# Side-chain swaps in a nanobody against a PRC-barrel protein

The target was a PRC-barrel domain-containing protein from Actinomycetes, possibly a single domain of the full protein.

Target sequence: MSYLMELWDYRPDVYDRGQSLDLVGYHVQATDGKIGSVDEATYEVGESYIIVDTGPWIFGKKVMLPAQVITSIDPQERYVHVARTKAEIKDSPEFDEARFKEPEYRASLGDYYGRFPR

The binder was a nanobody (VHH) of 120 residues.

Starting sequence: EVQLLESGGGEVQPGGSLRLSCAASGFTSPVIYDSWYRQAPGKQREWVSVINRRGRTDYAESVKGRFTISRDNAKNTLYLQMSSLRAEDTAVYYCAKWVLGSSGRVKPYWGQGTLVTVKP

Here is the predicted structure of the unmutated complex.
Amino acid sequence: MSYLMELWDYRPDVYDRGQSLDLVGYHVQATDGKIGSVDEATYEVGESYIIVDTGPWIFGKKVMLPAQVITSIDPQERYVHVARTKAEIKDSPEFDEARFKEPEYRASLGDYYGRFPR
Amino acid sequence: EVQLLESGGGEVQPGGSLRLSCAASGFTSPVIYDSWYRQAPGKQREWVSVINRRGRTDYAESVKGRFTISRDNAKNTLYLQMSSLRAEDTAVYYCAKWVLGSSGRVKPYWGQGTLVTVKP
Repeated sequence: MSYLMELWDYRPDVYDRGQSLDLVGYHVQATDGKIGSVDEATYEVGESYIIVDTGPWIFGKKVMLPAQVITSIDPQERYVHVARTKAEIKDSPEFDEARFKEPEYRASLGDYYGRFPR
Repeated sequence: EVQLLESGGGEVQPGGSLRLSCAASGFTSPVIYDSWYRQAPGKQREWVSVINRRGRTDYAESVKGRFTISRDNAKNTLYLQMSSLRAEDTAVYYCAKWVLGSSGRVKPYWGQGTLVTVKP
């Protein structure tokens, strides 16, 4: 199974699907700083991602992160840590609330994040 | 050889219904998304609906509540049930399957389209 198929799944040691943990509202931490909070999260196998409300960081814009880039979840402090820098996230294909469900966007996002080491 | 064959298009009055079908064959790689698109004369092709491997569906806002995507895996057939049709729904409708290619990239395969005409 290629990395692209796994990109849209939470890492097994990061998220336990049996717990039904809800990530909405969690703080999101890139390797070099906070990027915002979780606005929406999905948990379906093969279709898992978070949408992050970046607040003032990217002038009120949102970003989508495939679940595989999440390296840890802290339910006590309500943090999600991701394995990408703020610059890498800012350079990703632009999130558009009207178009993010289109297969083209998912394919482009998958191509972008699939370039990085795990 | 991959083939996608749409059917079910035709002329319909405003408020009417049609059911589109997309018969698929020849796919050997995993299909990530099954989808419908449409293209009106002089316009860019636009996304209509998608269904993923697990059956989760999503719709363009302009068709939400009026169109329903579904799939019959035993028949390798994708459907689009259209109801409450309007003049703006007139378009050539295409099914597309998004497939994991040998390079690990997701690539679309397109049918040839079926024309839906909603009379003014």

The target site combined helical residues (L4, M5, W8, P103, E104, R106, A107, D111, R115) with loop residues (S2, D9, E44, V45, G46, E47, K101, E102), placing hydrophobic patches among mostly acidic charges. Positions are counted sequentially along each chain, without an antibody numbering scheme. All structures and outcomes here came from a prediction model, and binding was never measured.

The starting design served as the first running best, and each round's swaps were made on the running best of that moment.

## Round 1: V50→D/W98→H/G104→Y

This variant underperformed the starting design by a wide margin in silico. Binder V50 in CDR2 had rested on target P103, and W98 in CDR3 had covered target P103, E104 and A107, while binder G104 only grazed target L4. No reliable pose emerged afterwards. Putting a charge and a smaller, polar ring against the proline may have spoiled a hydrophobic patch, but the swaps were not separated.

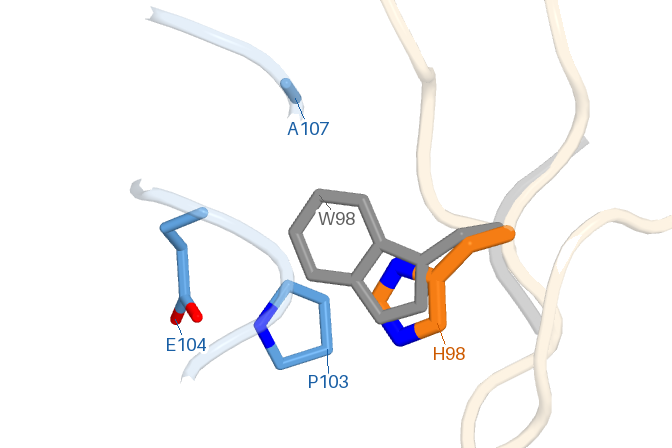
W98→H overlaid on the earlier pose near target P103, E104 and A107, with the old side chain gray, the new one orange and target residues blue. Dashes in these pictures mark polar contacts in a single prediction; the description keeps to bonds found in a majority of the models.

## Round 2: I32→V/D58→W/R105→Y

In silico, these swaps heavily underperformed the running best. Binder I32 had touched target M5, while binder D58 and R105 had formed salt bridges with target K101 and D111, respectively. The variant could not be placed with confidence. Removing both charges while shortening a hydrophobic side chain was a plausible cause.

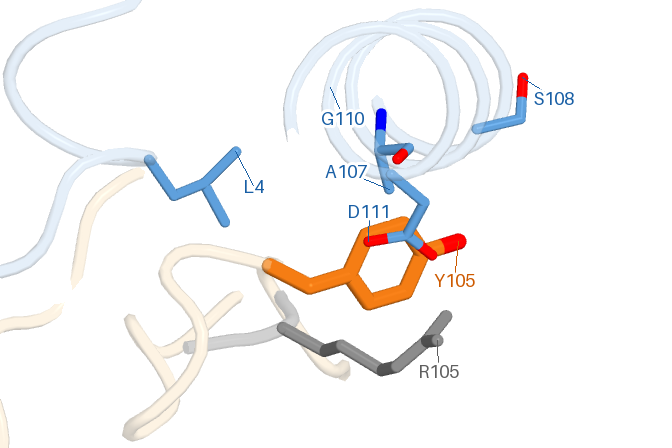
R105→Y overlaid on the earlier pose, with target L4, A107 and D111.

## Round 3: V106→P

The single swap was enough to underperform severely in silico. Binder V106 in CDR3 had nestled against target L4 and A107, and the proline variant had no dependable pose. Proline restricts the backbone and lacks an amide hydrogen, so it may have distorted the loop presenting this contact.

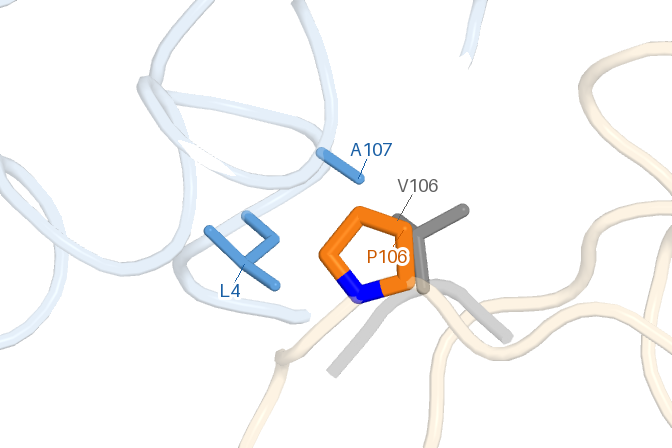
V106→P beside target L4 and A107.

## Round 4: R53→Y/R56→K/R105→Y

This combination outperformed the starting design in silico and became the running best. In CDR2, Y53 kept the arginine's contact with target M5 and added a hydrogen bond to its backbone. Binder K56 stayed positive and reached target E47 as well as E44.

Binder Y105 gave up the salt bridge to target D111, and binder Y37 and N52 lost their contacts with target E104 and E47, respectively. The gains at positions 53 and 56 probably outweighed these losses, though no swap could be credited alone.

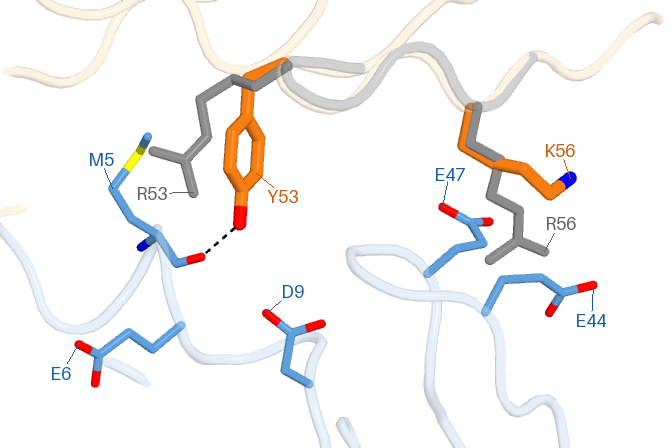
R56→K and R53→Y near target M5, E44 and E47, with the old binder overlaid on the new pose.

## Round 5: D58→Q/W98→K/V106→N

Against the new running best, the variant greatly underperformed in silico. Binder D58 had paired with target K101, binder W98 had covered the patch around target P103, and binder V106 had met target A107 and D111. No trustworthy pose remained. Neutralizing the acid and making two hydrophobic contacts polar likely removed too much support.

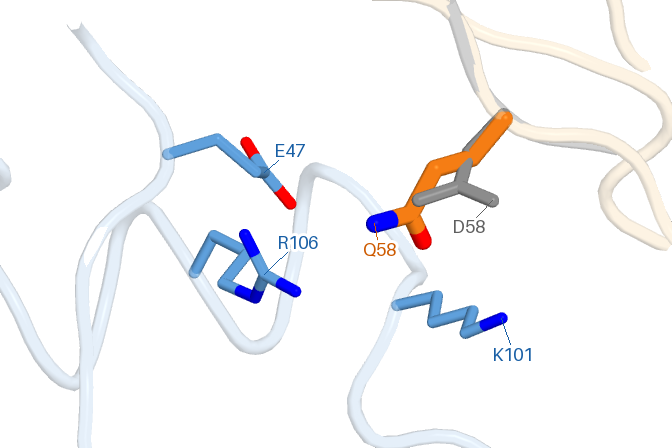
D58→Q overlaid on the earlier pose, with target E47, K101 and R106.

## Round 6: Y53→Q

Glutamine underperformed tyrosine in silico, and the gap was large. Binder Y53 had lain against target M5 and hydrogen-bonded to its backbone, whereas Q53 hardly reached it. Glutamine can also donate hydrogen bonds, so the result suggested that the ring's reach and packing surface mattered.

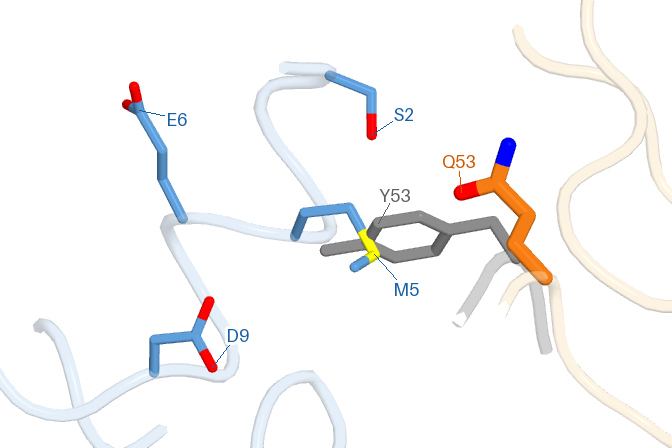
Y53→Q with target S2, M5, E6 and D9.

## Round 7: L100→A

The alanine variant outperformed the running best in silico and was carried forward. Binder L100 in CDR3 had pressed against target S2 and L4, while A100 only brushed them. Reduced contact did not itself explain the gain. Perhaps leucine had crowded the target's N-terminal segment.

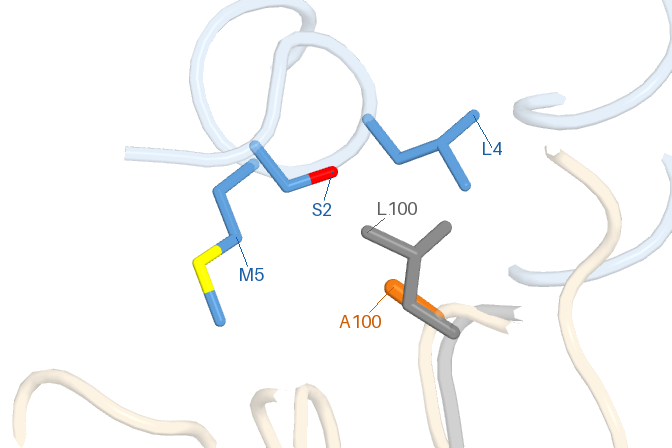
L100→A next to target S2, L4 and M5.

## Round 8: V31→M/K56→R/W98→F/Y105→R

Together these swaps outperformed the running best in silico, and all four were kept. Two restored starting residues: binder R56 touched target E44 as well as E47, and binder R105 regained its salt bridge to target D111, despite the nearby positive charge of target R115. Binder F98 covered the same residues as tryptophan, and M31, like valine, scarcely met target M5.

In the binder framework, Y37 recovered its packing and hydrogen bond with target E104, and R45 gained a salt bridge to the same glutamate. The smaller ring at binder position 98 may have made room for this, but it was not tested alone.

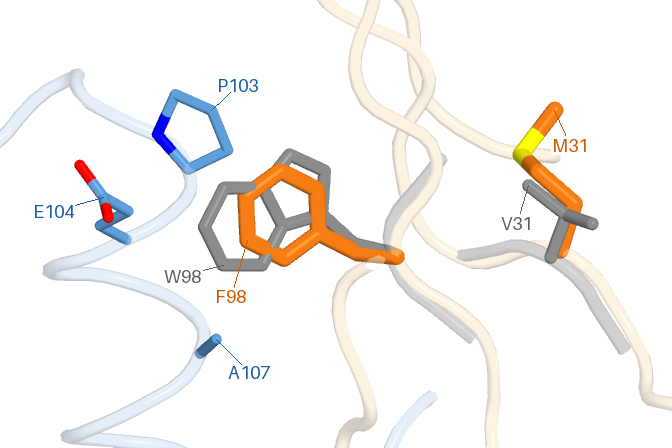
W98→F and V31→M, with target P103, E104 and A107.

## Round 9: S35→F/R54→N/R56→H/G104→W

The resulting design underperformed sharply in silico. Binder R54 had leaned on target V45, and binder R56 on target E44 and E47, while the small binder residues S35 and G104 had made only glancing contact. The model found no convincing pose. Crowding by the new rings, or loss of positive charge beside the acidic loop, could have been responsible.

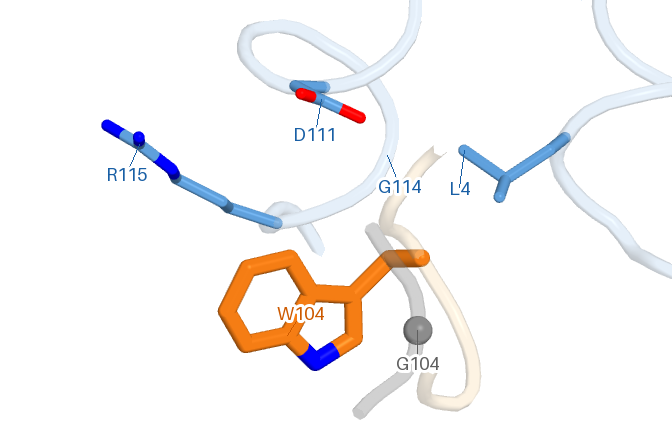
G104→W overlaid on the earlier pose near target L4, D111 and R115.

## Round 10: Y33→L/R54→W/D58→T/R105→F

By a large margin, this set underperformed the running best in silico. Binder Y33 had sat against target P103 and R106, and binder R54 against target V45. The other two swaps removed the charges that paired with target K101 and D111. As in round 2, losing both salt bridges coincided with an unresolved pose, although the accompanying swaps may have contributed.

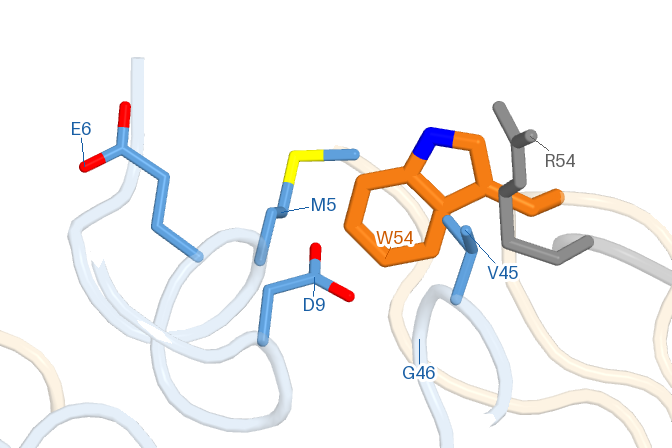
R54→W near target M5, D9, V45 and G46.

## Round 11: I32→N/Y53→W/V106→L

This trio underperformed in silico. The pose shifted, and binder N32 made no stable contact where isoleucine had met target L4 and M5. Binder W53 touched target M5 and E47 but lacked tyrosine's hydrogen bond. Binder L106 lay against target M5, R106 and A107, without the bond that valine's backbone had made to target D111.

Binder Y33 gained hydrogen bonds to target E47 and R106, while binder Y37 lost target E104. The new contacts apparently did not repay those lost.

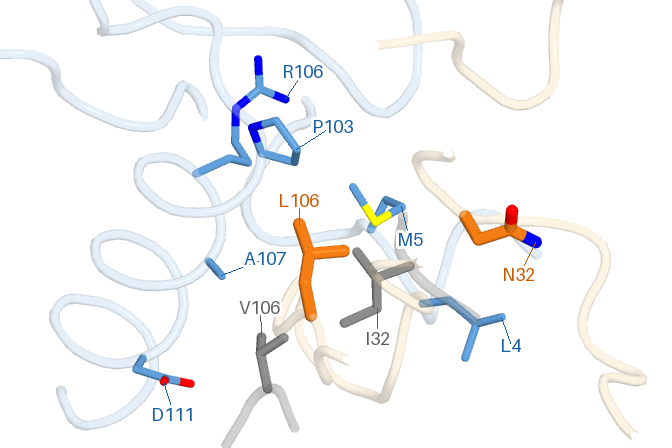
V106→L and I32→N with target L4, M5, R106, A107 and D111.

## Round 12: I32→L/R54→N/D58→T/F98→W

The variant strongly underperformed the running best in silico. Binder L32 kept target M5 but lost L4, and binder T58 touched target K101 without a salt bridge. Binder W98 covered the same patch as phenylalanine, yet the bridge from binder R45 to target E104 disappeared, consistent with the crowding idea from round 8. A new hydrogen bond from binder N54 to the target V45 backbone evidently could not compensate.

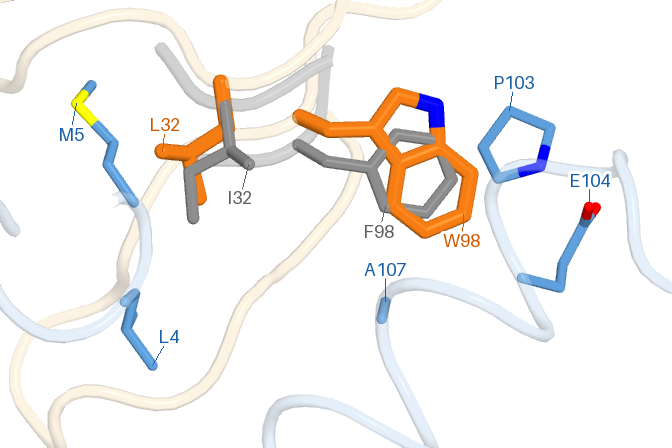
F98→W and I32→L with target L4, M5, P103, E104 and A107.

## Round 13: Y33→M

Methionine at this CDR1 position underperformed tyrosine in silico. It kept the contacts with target P103 and R106 and added A107, but binder I32 lost its packing against target M5, as did binder V106 against target D111. The rigid ring may have helped position its neighbours better than a flexible chain could.

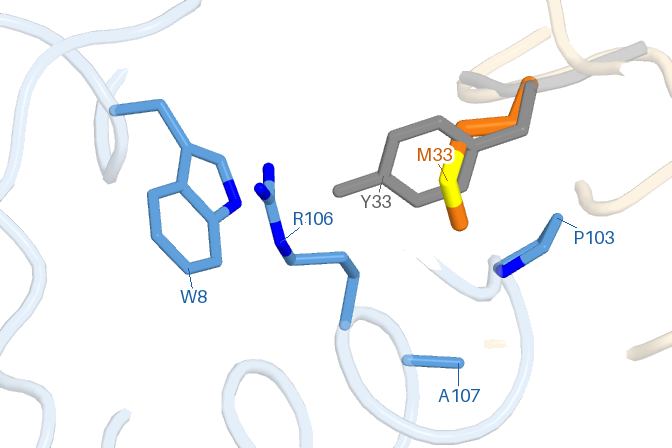
Y33→M among target W8, P103, R106 and A107.

## Round 14: R54→N/G104→D/R105→F

In silico, the three swaps underperformed by a long way. Binder F105 lay against target D111 and R115 but could not form arginine's salt bridge. Binder D104 made as little contact as glycine while bringing an acid near target D111, so a poorer charge match was one likely cost.

Binder N54 again traded packing on target V45 for a bond to its backbone, while binder Y37, N52 and Y53 lost their earlier hydrogen bonds.

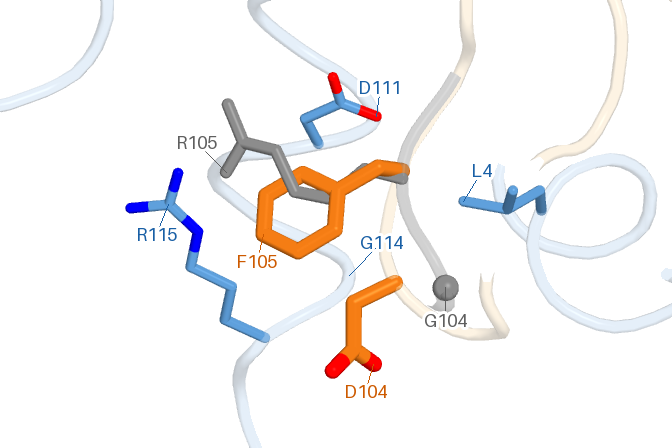
R105→F and G104→D near target L4, D111 and R115.

## Round 15: I32→L/S35→N/R54→F

This design fell far short, underperforming the running best in silico. Binder I32 had contacted target L4 and M5, binder S35 had skimmed target P103, and binder R54 had met target V45. Without a credible new pose, the cause stayed unclear. Every variant lacking R54 had fared poorly, but each carried other swaps too.

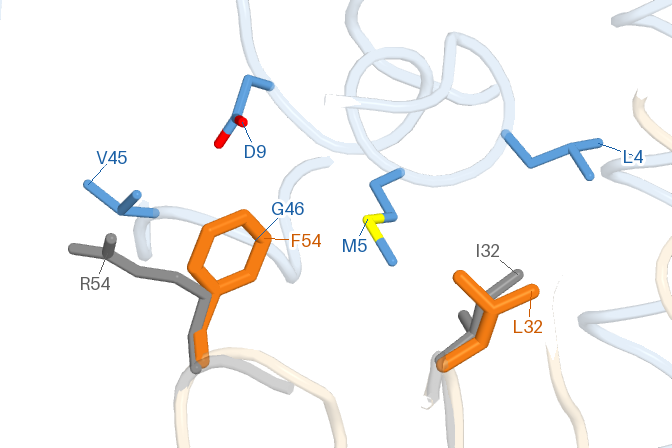
I32→L and R54→F overlaid on the earlier pose, with target L4, M5 and V45.

## Round 16: M31→W

With tryptophan here, the design underperformed in silico. Both side chains at this CDR1 position made only marginal contact with target M5, yet binder R105 lost its salt bridge to target D111. The effect seemed indirect, and local contacts did not explain it.

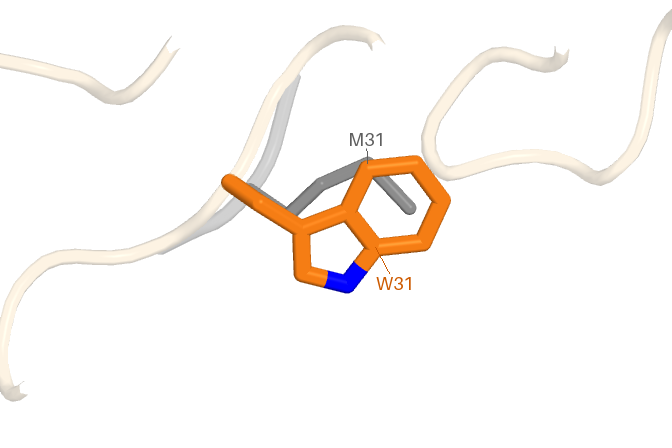
M31→W, with no target residue close enough to be drawn.

## Round 17: Y53→M/A100→H/G104→V/R105→M

These four swaps underperformed drastically in silico. They removed the binder tyrosine bonded to target M5 and the arginine paired with target D111, and enlarged two small CDR3 residues near target L4. No pose was predicted with confidence. Rounds 6 and 7 made positions 53 and 100 reasonable suspects, without settling the matter.

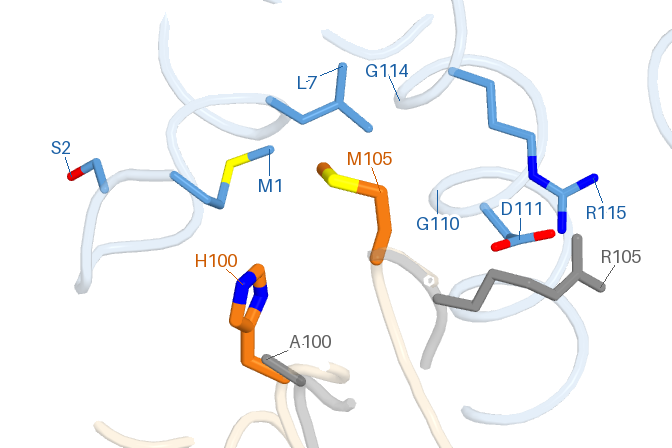
R105→M and A100→H with target S2, L7, D111 and R115.

## The final design

The running best from round 8 was the best overall, and it far outperformed the start in silico. Its net swaps were V31→M/R53→Y/W98→F/L100→A, and its interface was predicted with confidence.

Final sequence: EVQLLESGGGEVQPGGSLRLSCAASGFTSPMIYDSWYRQAPGKQREWVSVINYRGRTDYAESVKGRFTISRDNAKNTLYLQMSSLRAEDTAVYYCAKFVAGSSGRVKPYWGQGTLVTVKP

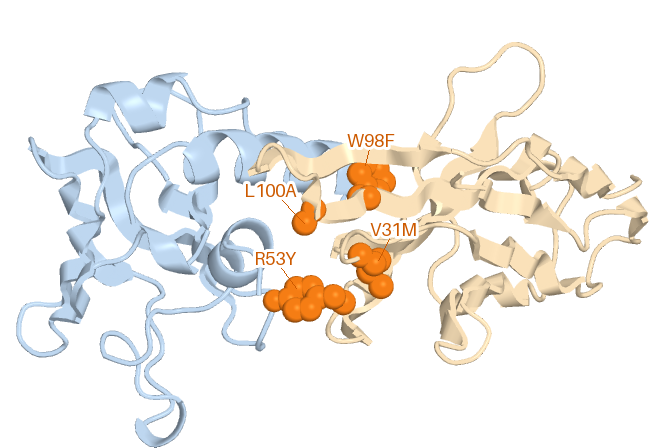
The final complex, with the target pale blue, the binder pale orange and side chains that differ from the start as orange spheres.

## What this target wants from a binder

The predictions favored hydrophobic cover over two patches. Target L4 and M5 were met by binder P30, I32, V106 and Y53, whose tyrosine offered both a ring and a hydrogen bond. The patch around target P103 was covered by binder V50 and the aromatics Y33, Y37, W47 and F98. Single swaps supported tyrosine at binder positions 33 and 53, valine at 106, and alanine over leucine at 100.

Around these patches, the predictions favored complementary charges: binder D58 with target K101, binder R105 with target D111, binder R45 with target E104, and binder R56 beside target E44 and E47. That evidence was less direct, coming from combined swaps and modelled contacts, and round 4 showed that a design could advance without the D111 bridge.

For predicted binding, the clearest things to avoid in the binder were proline at 106 and glutamine at 53, followed by methionine at 33 and tryptophan at 31. Combined swaps also argued, less firmly, against removing D58 or R54, replacing G104, or putting polar side chains at hydrophobic positions 32, 50, 98 and 106.